Variants of a 68-residue minibinder against the heme oxygenase of Sphingomonas

The target is the biliverdin-producing heme oxygenase from Sphingomonas, an enzyme that opens the heme ring to make biliverdin.

Target sequence: MSATATLQSRTAALHGRVDAAFGGYRLDDAGSYRRFLLAHAQALAAAESLRSRDGTGPDGRSRMALLTRDLSDLGSAVPPPVATEPTPHPAYAWGVHYVLEGSRLGGALLARRVGPDLPTRYLGAGHEAGEWRETRVRIDAEAAGGGAQWLEDAVVGAEACFDLYLRAAATYPP

The starting point was a small helical protein of 68 residues.

Starting design: MVTDEEFRRLLDLIAKALDRIAEKTGTSYYYPLFGALITYDRIEEVIERRGRPVADITVDEIEEIMTR

Predicted complex (target, then binder):
Amino acid sequence: MSATATLQSRTAALHGRVDAAFGGYRLDDAGSYRRFLLAHAQALAAAESLRSRDGTGPDGRSRMALLTRDLSDLGSAVPPPVATEPTPHPAYAWGVHYVLEGSRLGGALLARRVGPDLPTRYLGAGHEAGEWRETRVRIDAEAAGGGAQWLEDAVVGAEACFDLYLRAAATYPP
Amino acid sequence: MVTDEEFRRLLDLIAKALDRIAEKTGTSYYYPLFGALITYDRIEEVIERRGRPVADITVDEIEEIMTR
């Protein structure tokens, strides 16, 4: 079983909880969509910081500038990020990267449900062709080079990332 | 492997299948950031295993994969 398949399997329950927590927002209603974006901004800022904290982890394309512009259009500033605690292990950042890059697929799908007068810079920042497959290949390559503990640390990182989203949704309910 | 056109087509088909599932179940179906990850990987794997050109894949086929 590949490292990305293991990450998917090990985090499926927590991932389902996050999807359920975010299931109540109405993306065609400006107020509800604004709260959706506020929750995402809080979680994404924290997650991108965790991914890049030690300087040796994956280099992901940030979406914070796009999200900031969308919130500005809706009359909101970016909120303070969810509080985080660092981990010293590089594989943790790769677990965070897995979750963040996977979320681009969902964003592209959700952009179709946003009201016609509402901004979609953040959600519309999806993958180019082959980019998601390349991300999975890189994660598998890092796992192969990292030994047995690498994967356990990556799972912890992915779980922490999903937890950031759960905490953010609690702050900005639908 | 998958071209830009094929990737966009698969995402479009997934979106349409999600809409059909939401209508059938009567839910405001949020398949947001994370459910789409599992769905896309599964669909890509099944389509590759079946050996079918992406151009020939239908929304019905995507929905079948998603609801299995």
């Amino acid at each position: 079983m590949s490292a990305t398949a293991t990450l998917q399997s090990r985090t499926a329950a927590l991932h389902g909880r996050v999807d359920a927590a975010f299931g109540g927002y109405r993306l065609d209603d400006a107020g509800s969509y604004r709260r959706f974006l506020l929750a995402h901004a809080q979680a994404l800022a924290a997650a991108e910081s965790l991914r890049s904290r030690d300087g040796t982890g994956p280099d992901g394309r940030s979406r914070m500038a796009l999200l900031t512009r969308d919130l500005s259009d809706l009359g909101s500033a970016v909120p303070p990020p969810v509080a985080t605690e660092p981990t010293p292990h590089p594989a943790y950042a790769w677990g965070v990267h897995y979750v963040l890059e996977g979320s681009r697929l969902g964003g592209a799908l959700l952009a179709r449900r946003v009201g016609p007068d509402l901004p979609t810079r953040y959600l519309g920042a999806g993958h180019e062709a082959g980019e998601w497959r390349e991300t999975r290949v890189r994660i598998d390559a890092e796992a192969a080079g990292g030994g047995a503990q690498w994967l356990e640390d990556a799972v912890v990182g992915a779980e922490a990332c999903f937890d950031l989203y759960l905490r953010a949704a609690a702050t900005y309910p639908p | 492997m998958v071209t830009d056109e094929e990737f966009r087509r698969l995402l479009d088909l997934i979106a349409k299948a999600l809409d059909r599932i939401a209508e059938k179940t009567g839910t405001s179906y949020y398949y947001p950031l994370f459910g789409a990850l599992i769905t896309y990987d599964r669909i890509e794997e099944v389509i590759e295993r079946r050996g079918r050109p992406v151009a020939d894949i239908t929304v019905d086929e995507i929905e079948e994969i998603m609801t299995r």

The structures and the binding outcomes described here all came from computation; nothing was measured at the bench.

The starting design met the target through two of its helices and the loop between them. On the first helix, Phe7 lay against the target's Leu105 and His127, while Asp12 and Asp19 formed salt bridges with the target's Arg112 and Arg113. In the loop, Phe34 sat among the target's His15, Val18, Val99, Ser103, Phe162 and Tyr165. On the second helix, Leu37 covered the target's Tyr98, Gly102 and Trp132, and Asp41 and Glu44 paired with the target's Arg136. Each variant below was built on the working design, meaning the best one so far.

The first variant was Leu11Met/Gly35Ser/Leu37His. Leu11, on the first helix, only grazed the target's Leu105 and Leu109. Gly35, which opens the second helix, made backbone hydrogen bonds to the target's His15 and Asp19, and Leu37 made the contacts already described. With the three substitutions in place, the binder appeared in the predictions to outbind the starting design by a wide margin, and it became the working design. Met11 now rested firmly on both leucines, Ser35 hydrogen-bonded to Asp19, and His37 kept its neighbors while adding a hydrogen bond to His15. Polar side chains probably suit this polar patch of the target, though the three changes were never separated.

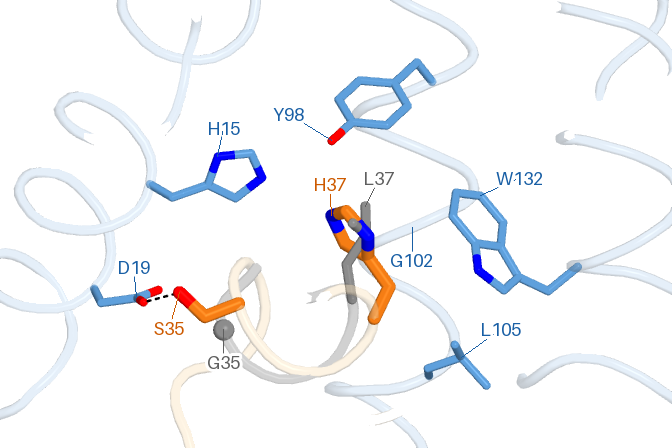
Leu37His and Gly35Ser in close-up, old side chains gray and new ones orange, with the target's His15, Asp19, Tyr98, Gly102, Leu105 and Trp132 in blue. These views use one predicted model apiece and draw its polar contacts as dashes; only those that persist from model to model count as bonds in the text.

Next came Asp12Met/Phe34Leu/Tyr40Phe. Asp12 held the salt bridge with the target's Arg112, Phe34 filled its pocket in the loop, and Tyr40, on the second helix, lay against the target's Leu105. Predicted binding to the target was examined for this variant, and the result was a large loss relative to the working design, which stayed as it was. Met12 touched nothing steadily, Leu34 no longer reached the target's Phe22, His40 or Val99, and Phe40 still met Leu105. The likely reasons are a lost charge pair and a smaller side chain in an aromatic pocket, in unknown proportion.

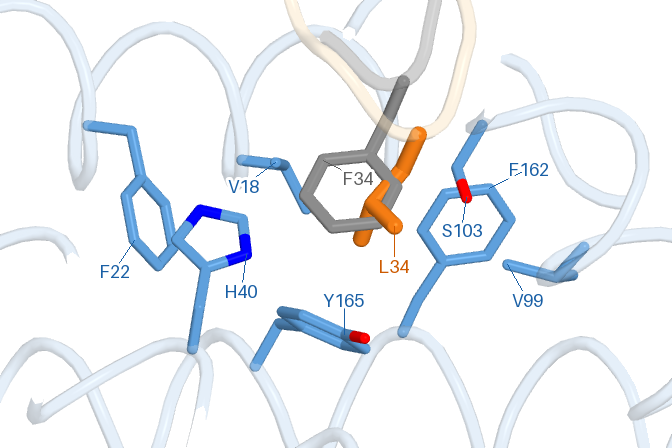
Phe34Leu in close-up, with the target's Val18, Phe22, His40, Val99, Ser103, Phe162 and Tyr165.

Phe7Lys/Asp41Leu followed. Phe7 now covered the target's Leu105, His127, Glu128 and Ala129, and Asp41 had both a hydrogen bond to the target's Trp132 and a salt bridge with its Arg136. Introducing the pair was predicted to lower binding to the target severely, so neither was kept. Lys7 kept Leu105 and hydrogen-bonded to His127 but lost the rest, and Leu41 merely lay against Arg136. A carbon-only side chain cannot pair with an arginine, which may explain part of the loss.

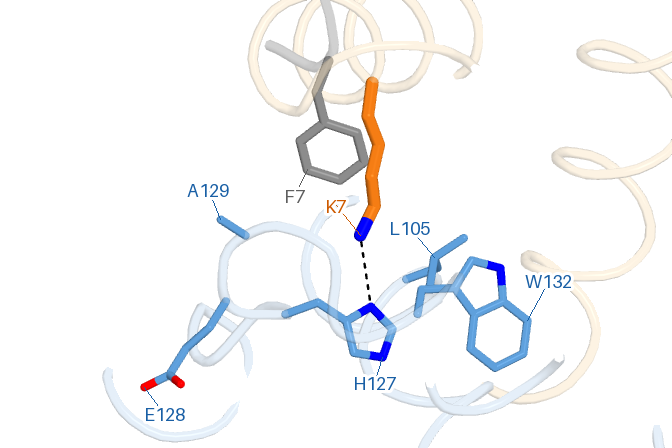
Phe7Lys in close-up, with the target's Leu105, His127, Glu128, Ala129 and Trp132.

The next variant was Met1Gly/Leu33Glu. Met1, at the binder's start, touched nothing. Leu33, in the loop, sat against the target's His40, Ser103, Gly107 and Leu110. Once this variant was adopted, the binder was predicted to bind the target more tightly, a plain gain, and both substitutions were carried forward. Glu33 hydrogen-bonded to His40 through its side chain and to Asp19 through its backbone, and still lay against His40 and Leu110. Residue 1 made no contact before or after, so the visible change was all at 33, where an acid beside a histidine is a plausible improvement.

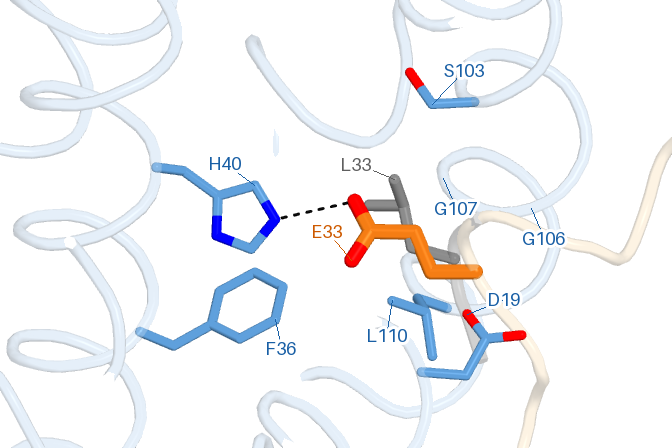
Leu33Glu in close-up, with the target's Asp19, Phe36, His40, Ser103, Gly106, Gly107 and Leu110.

Ala15Asp/Tyr29Gln/Tyr31Leu was tried on that design. Ala15, on the first helix, rested on the target's Arg112. The two loop tyrosines lay over the target's Leu110 and Arg113, with Tyr31 also reaching Leu109. With these substitutions in place, the binder appeared in the predictions to match the working design, which was left unchanged. Asp15 formed salt bridges with both Arg112 and Arg113, while Gln29 and Leu31 kept only slight contact, with Gly23 and Leu110 respectively. New charge pairing may have offset lost aromatic surface.

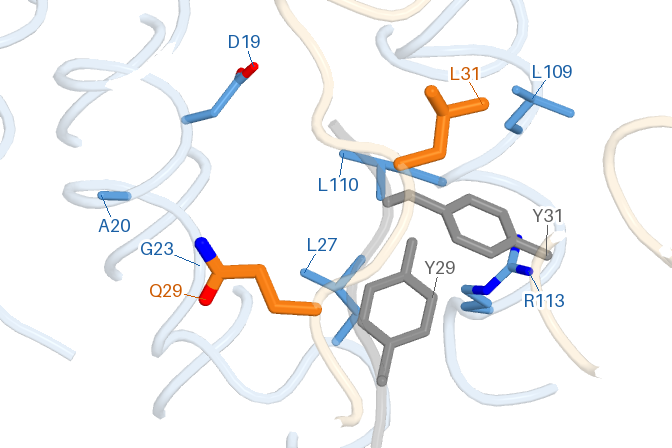
Tyr31Leu and Tyr29Gln in close-up, with the target's Asp19, Ala20, Gly23, Leu27, Leu109, Leu110 and Arg113.

Asp4Trp/Asp12Glu came next. Asp4, near the start of the first helix, sat close to the target's Glu128, two negative charges together, and Asp12 still paired with Arg112. Predicted binding to the target was examined for this variant, and the result was a loss relative to the working design. Trp4 removed the charge clash and covered Glu128 and Ala129, and Glu12 kept the salt bridge. However, Phe7 lost its contacts with His127, Glu128 and Ala129, perhaps because the bulky tryptophan took that surface.

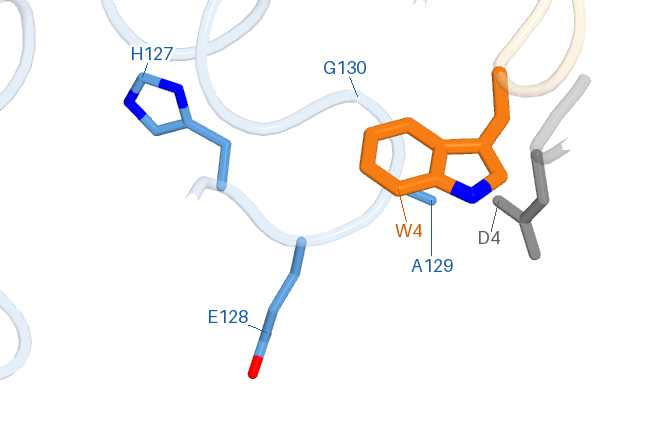
Asp4Trp in close-up, with the target's His127, Glu128, Ala129 and Gly130.

The next variant was Asp12Tyr/Ser35Ala/Ile38Gln. Asp12 paired with Arg112. Ser35 touched the target's His15 and hydrogen-bonded to Asp19 through both side chain and backbone, and Ile38, one turn along the second helix, lay against the target's Gln8 and His15. Introducing these three was predicted to lower binding to the target, and none was kept. Tyr12 found no steady partner, Ala35 kept only the backbone hydrogen bond, and Gln38 gained a hydrogen bond to His15. That gain apparently did not make up for the polar contacts lost at 12 and 35.

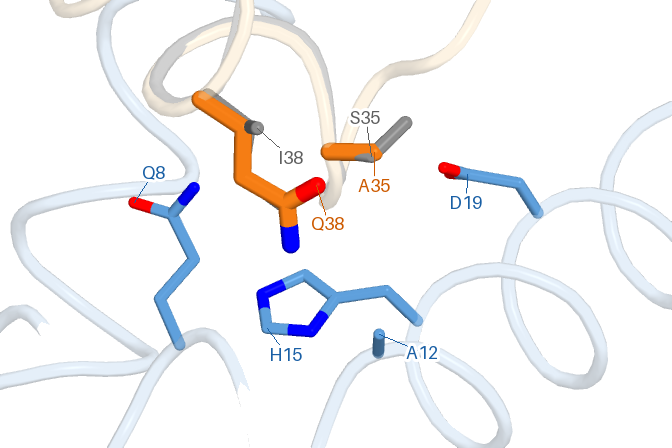
Ser35Ala and Ile38Gln in close-up, with the target's Gln8, Ala12, His15 and Asp19.

Asp12Ser/Tyr31Arg again replaced the acid that paired with Arg112, together with the loop tyrosine lying over the target's Leu109, Leu110 and Arg113. Once this variant was adopted, the binder was predicted to bind the target much more loosely, and the working design stood. Ser12 touched nothing steadily, and Arg31 left its old neighbors for a faint contact with Asp19. An added positive charge near Arg113 is a likely handicap, as is the missing acid at 12.

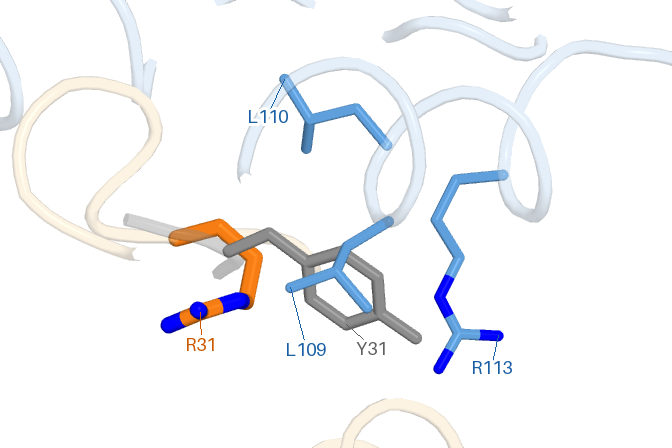
Tyr31Arg in close-up, with the target's Leu109, Leu110 and Arg113.

Tyr29Gln/Tyr31Leu then returned, this time with His37Gly. The tyrosines made the contacts given above, and His37 hydrogen-bonded to His15 while covering Tyr98, Gly102 and Trp132. With the three in place, the binder appeared in the predictions to underperform the working design. Gln29 only brushed Gly23, Leu31 rested on Gly23 and Leu110, and Gly37 had almost no contact left. Glycine has no side chain to fill that space or to hydrogen-bond, a probable contributor to the loss.

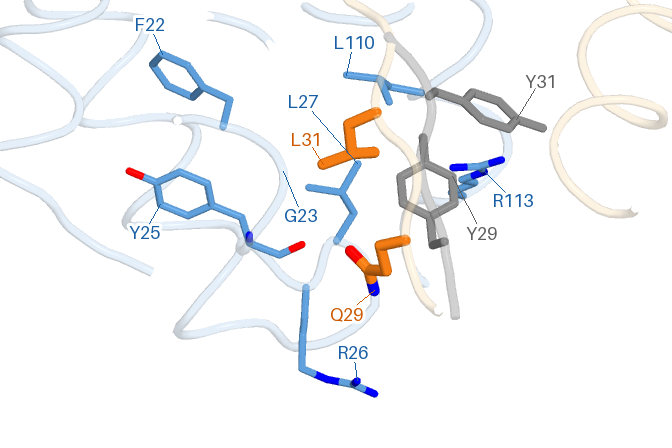
Tyr31Leu and Tyr29Gln in close-up, with the target's Phe22, Gly23, Tyr25, Arg26, Leu27, Leu110 and Arg113.

Ala15Asp/Leu18Met/Tyr29Gln kept Tyr31. Ala15 rested on Arg112, Leu18 on the first helix just met the target's Leu109, and Tyr29 lay over Leu110 and Arg113. Predicted binding to the target was examined for this variant, and the result was a gain over the working design, so all three were carried forward. Asp15 paired with Arg112 and Arg113, Met18 settled on Leu109, and the Gln29 side chain hydrogen-bonded to the backbone of the target's Gly23 and Tyr25. The earlier variant with Ala15Asp and Tyr29Gln had only drawn level; it lacked Met18 and had lost Tyr31, and either difference could account for the gap.

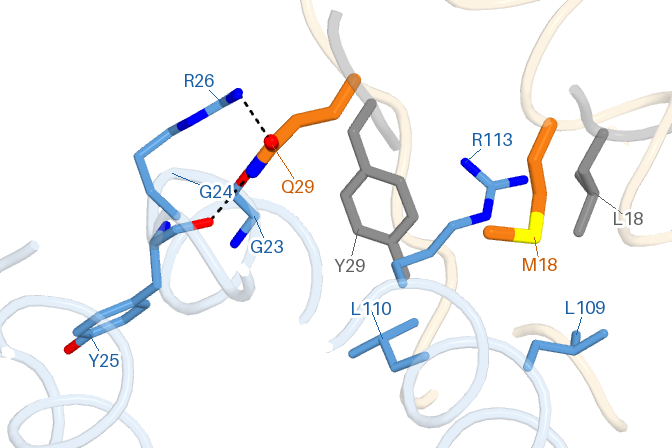
Tyr29Gln and Leu18Met in close-up, with the target's Gly23, Gly24, Tyr25, Arg26, Leu109, Leu110 and Arg113.

Phe7Arg/Asp15Val/Glu44Asp was built on this new design. Phe7 covered Leu105, His127, Glu128 and Ala129, Asp15 held its two arginines, and Glu44, on the second helix, paired with the target's Arg133 and Arg136. Introducing these substitutions was predicted to lower binding to the target. Arg7 made no steady contact, Val15 kept its touch on Arg112 and its backbone hydrogen bond to Arg113 but no salt bridge, and the shorter Asp44 only grazed its arginines. Weakened charge pairing probably contributed, alongside the loss of the aromatic ring.

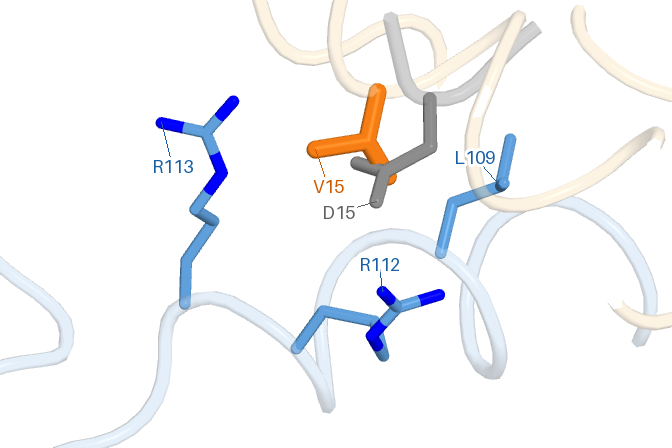
Asp15Val in close-up, with the target's Leu109, Arg112 and Arg113.

In Phe7Gln/Gln29Phe/Glu33Ser, the residues replaced were the Phe7 ring, the Gln29 that bonded to the backbone of Gly23 and Tyr25, and the Glu33 that bonded to His40 and Asp19. Once this variant was adopted, the binder was predicted to bind the target far more loosely, and nothing was kept. Gln7 scarcely met the target's Gly130, Phe29 touched nothing steadily, and Ser33 kept its backbone bond to Asp19 but lost His40. Serine is shorter than glutamate and uncharged, which fits the loss at 33.

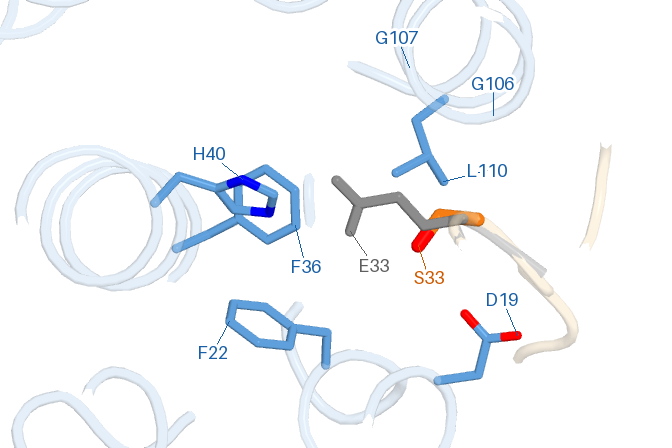
Glu33Ser in close-up, with the target's Asp19, Phe22, Phe36, His40, Gly106, Gly107 and Leu110.

Leu18Met had been carried forward, and position 18 was now changed again in Met18Trp/His37Phe/Asp41Met. Met18 rested on Leu109, His37 combined packing with its hydrogen bond to His15, and Asp41 bound Trp132 and Arg136. With these in place, the binder appeared in the predictions to fall far short of the working design. Trp18 only skimmed Arg113, Phe37 kept all its neighbors but not the hydrogen bond, and Met41 retained Trp132 alone. Phe7 also lost most of its contacts. The missing polar partners at 37 and 41 are a reasonable suspicion.

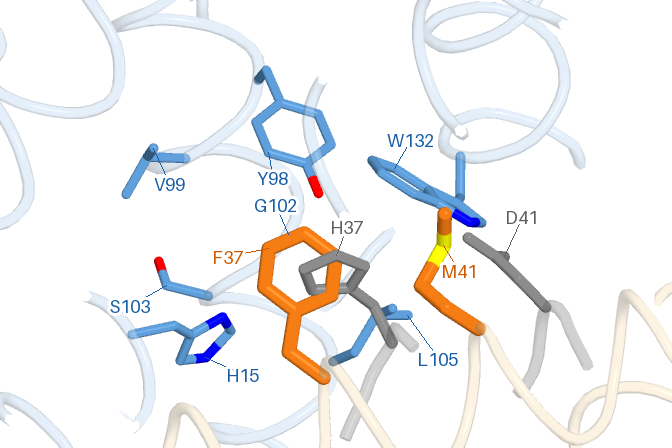
His37Phe and Asp41Met in close-up, with the target's His15, Tyr98, Val99, Gly102, Ser103, Leu105 and Trp132.

Asp12Asn/Tyr40Pro replaced the partner of Arg112 and the tyrosine resting on Leu105. Predicted binding to the target was examined for this variant, and the result was a large loss relative to the working design. The modelled complex was too uncertain for the new contacts of either residue to be read. Proline tends to disrupt a helix, and position 40 lies within one, so that is the likelier source of trouble.

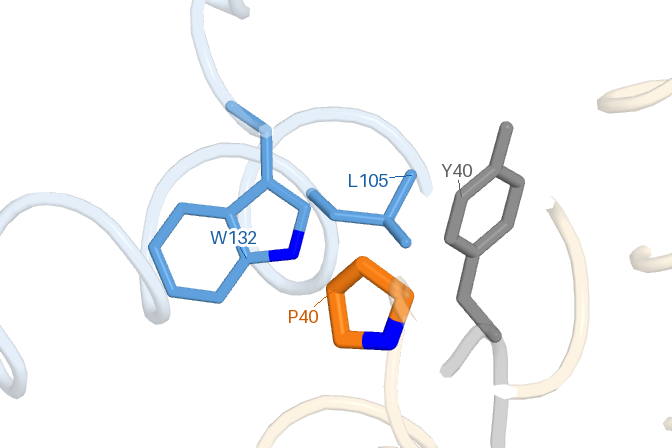
Tyr40Pro in close-up, with the target's Leu105 and Trp132.

Asp15Ser/His37Pro/Glu45Asp followed. Asp15 and His37 held the contacts already described, and Glu45, on the second helix, touched nothing. Introducing the three was predicted to lower binding to the target. Ser15 still hydrogen-bonded to Arg113 but formed no salt bridge, Pro37 kept Gly102 and Trp132 but lost His15 and Tyr98, and Asp45 remained without contact. The lost charge at 15 and the lost hydrogen bond at 37 both fit the result.

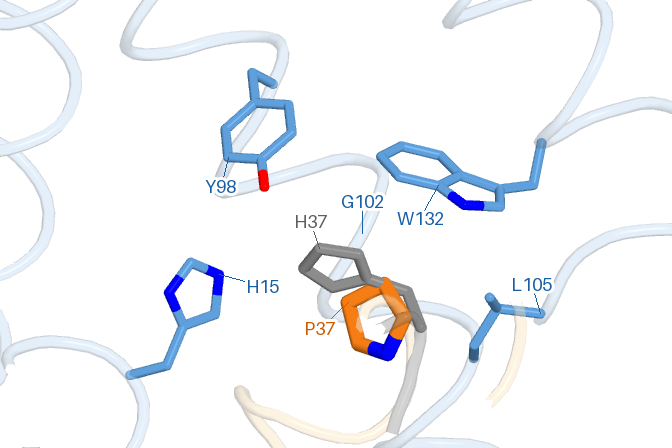
His37Pro in close-up, with the target's His15, Tyr98, Gly102, Leu105 and Trp132.

Ile14Ser/Ser28Asn/Ser35Val changed a first-helix residue lying against Leu109, a loop residue without contacts, and the serine bonded to Asp19. Once this variant was adopted, the binder was predicted to bind the target much more loosely. Ser14 still met Leu109 with less surface, Asn28 touched nothing, and Val35 kept only its backbone bond to Asp19 and its contact with His15. Phe7 again lost His127, Glu128 and Ala129. Valine cannot replace the serine's side-chain hydrogen bond, but that alone may not explain so large a drop.

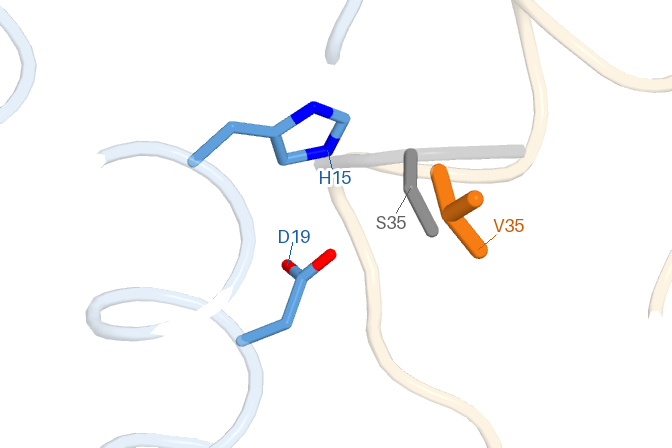
Ser35Val in close-up, with the target's His15 and Asp19.

Asp12Thr/Ile38Val/Tyr40Ala altered the partner of Arg112, the isoleucine on Gln8 and His15, and the tyrosine on Leu105. With these in place, the binder appeared in the predictions to underperform the working design by a wide margin. Thr12 and Ala40 just met their old partners, Val38 lost His15, and Phe7 lost three of its four contacts. All three new side chains are smaller, and Thr12 is uncharged, so reduced contact is the simplest reading.

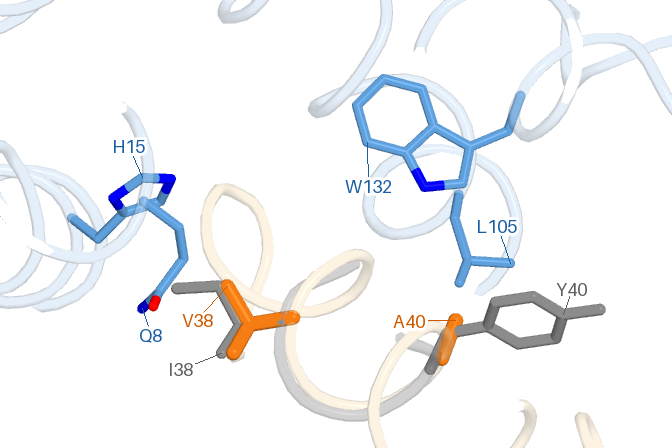
Ile38Val and Tyr40Ala in close-up, with the target's Gln8, His15, Leu105 and Trp132.

The overall best was therefore the Ala15Asp/Leu18Met/Tyr29Gln variant, which also carried Met1Gly, Leu11Met, Leu33Glu, Gly35Ser and Leu37His. It was predicted to bind far better than the starting design, with a confidently modelled interface.

Final design: GVTDEEFRRLMDLIDKAMDRIAEKTGTSQYYPEFSAHITYDRIEEVIERRGRPVADITVDEIEEIMTR

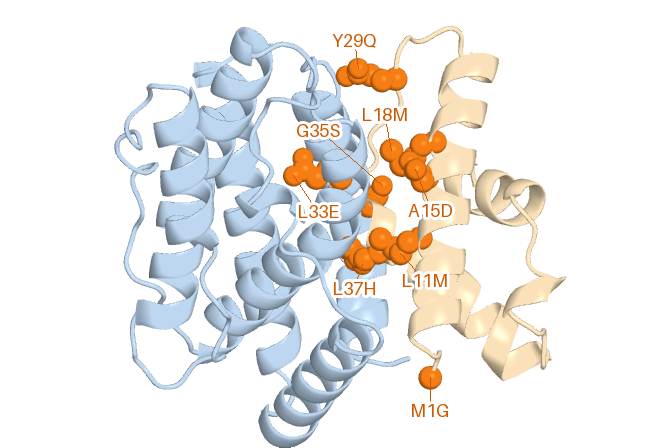
The whole final complex, target pale blue and binder pale orange, with the side chains that differ from the start shown as orange spheres.

Taken together, the predictions favor a binder that answers this target's arginines with acids. Asp12 and Asp15 face Arg112 and Arg113, while Asp41 and Glu44 face Arg133 and Arg136. Every variant that removed the charge at 12, 15 or 41 was predicted to do worse, though always alongside other changes. Glutamate at 12 kept the salt bridge, so its part in that variant's loss is unclear.

Around His15, Asp19 and His40, the predictions favor small or medium polar side chains: glutamate at 33, serine at 35 and histidine at 37. At 37, packing alone did not seem to suffice, since phenylalanine kept the neighbors and still appeared in a much weaker variant. Glutamine at 29 reached the target's backbone in the final design, whereas phenylalanine there found nothing.

The greasy and aromatic positions look just as demanding. Phenylalanine is favored at 7 and 34, tyrosine at 31 and 40, isoleucine at 14 and 38, and methionine at 11 and 18. Lysine, arginine and glutamine at 7 all came with predicted losses, and leucine at 34 gave up part of the pocket.

What to avoid, on these predictions, is positive charge near the arginines, carbon-only side chains where an acid or a hydrogen-bonding group now sits, proline within the second helix, and bulky tryptophan at 4 or 18. Because the substitutions came in groups, these are leanings for each position, not settled rules.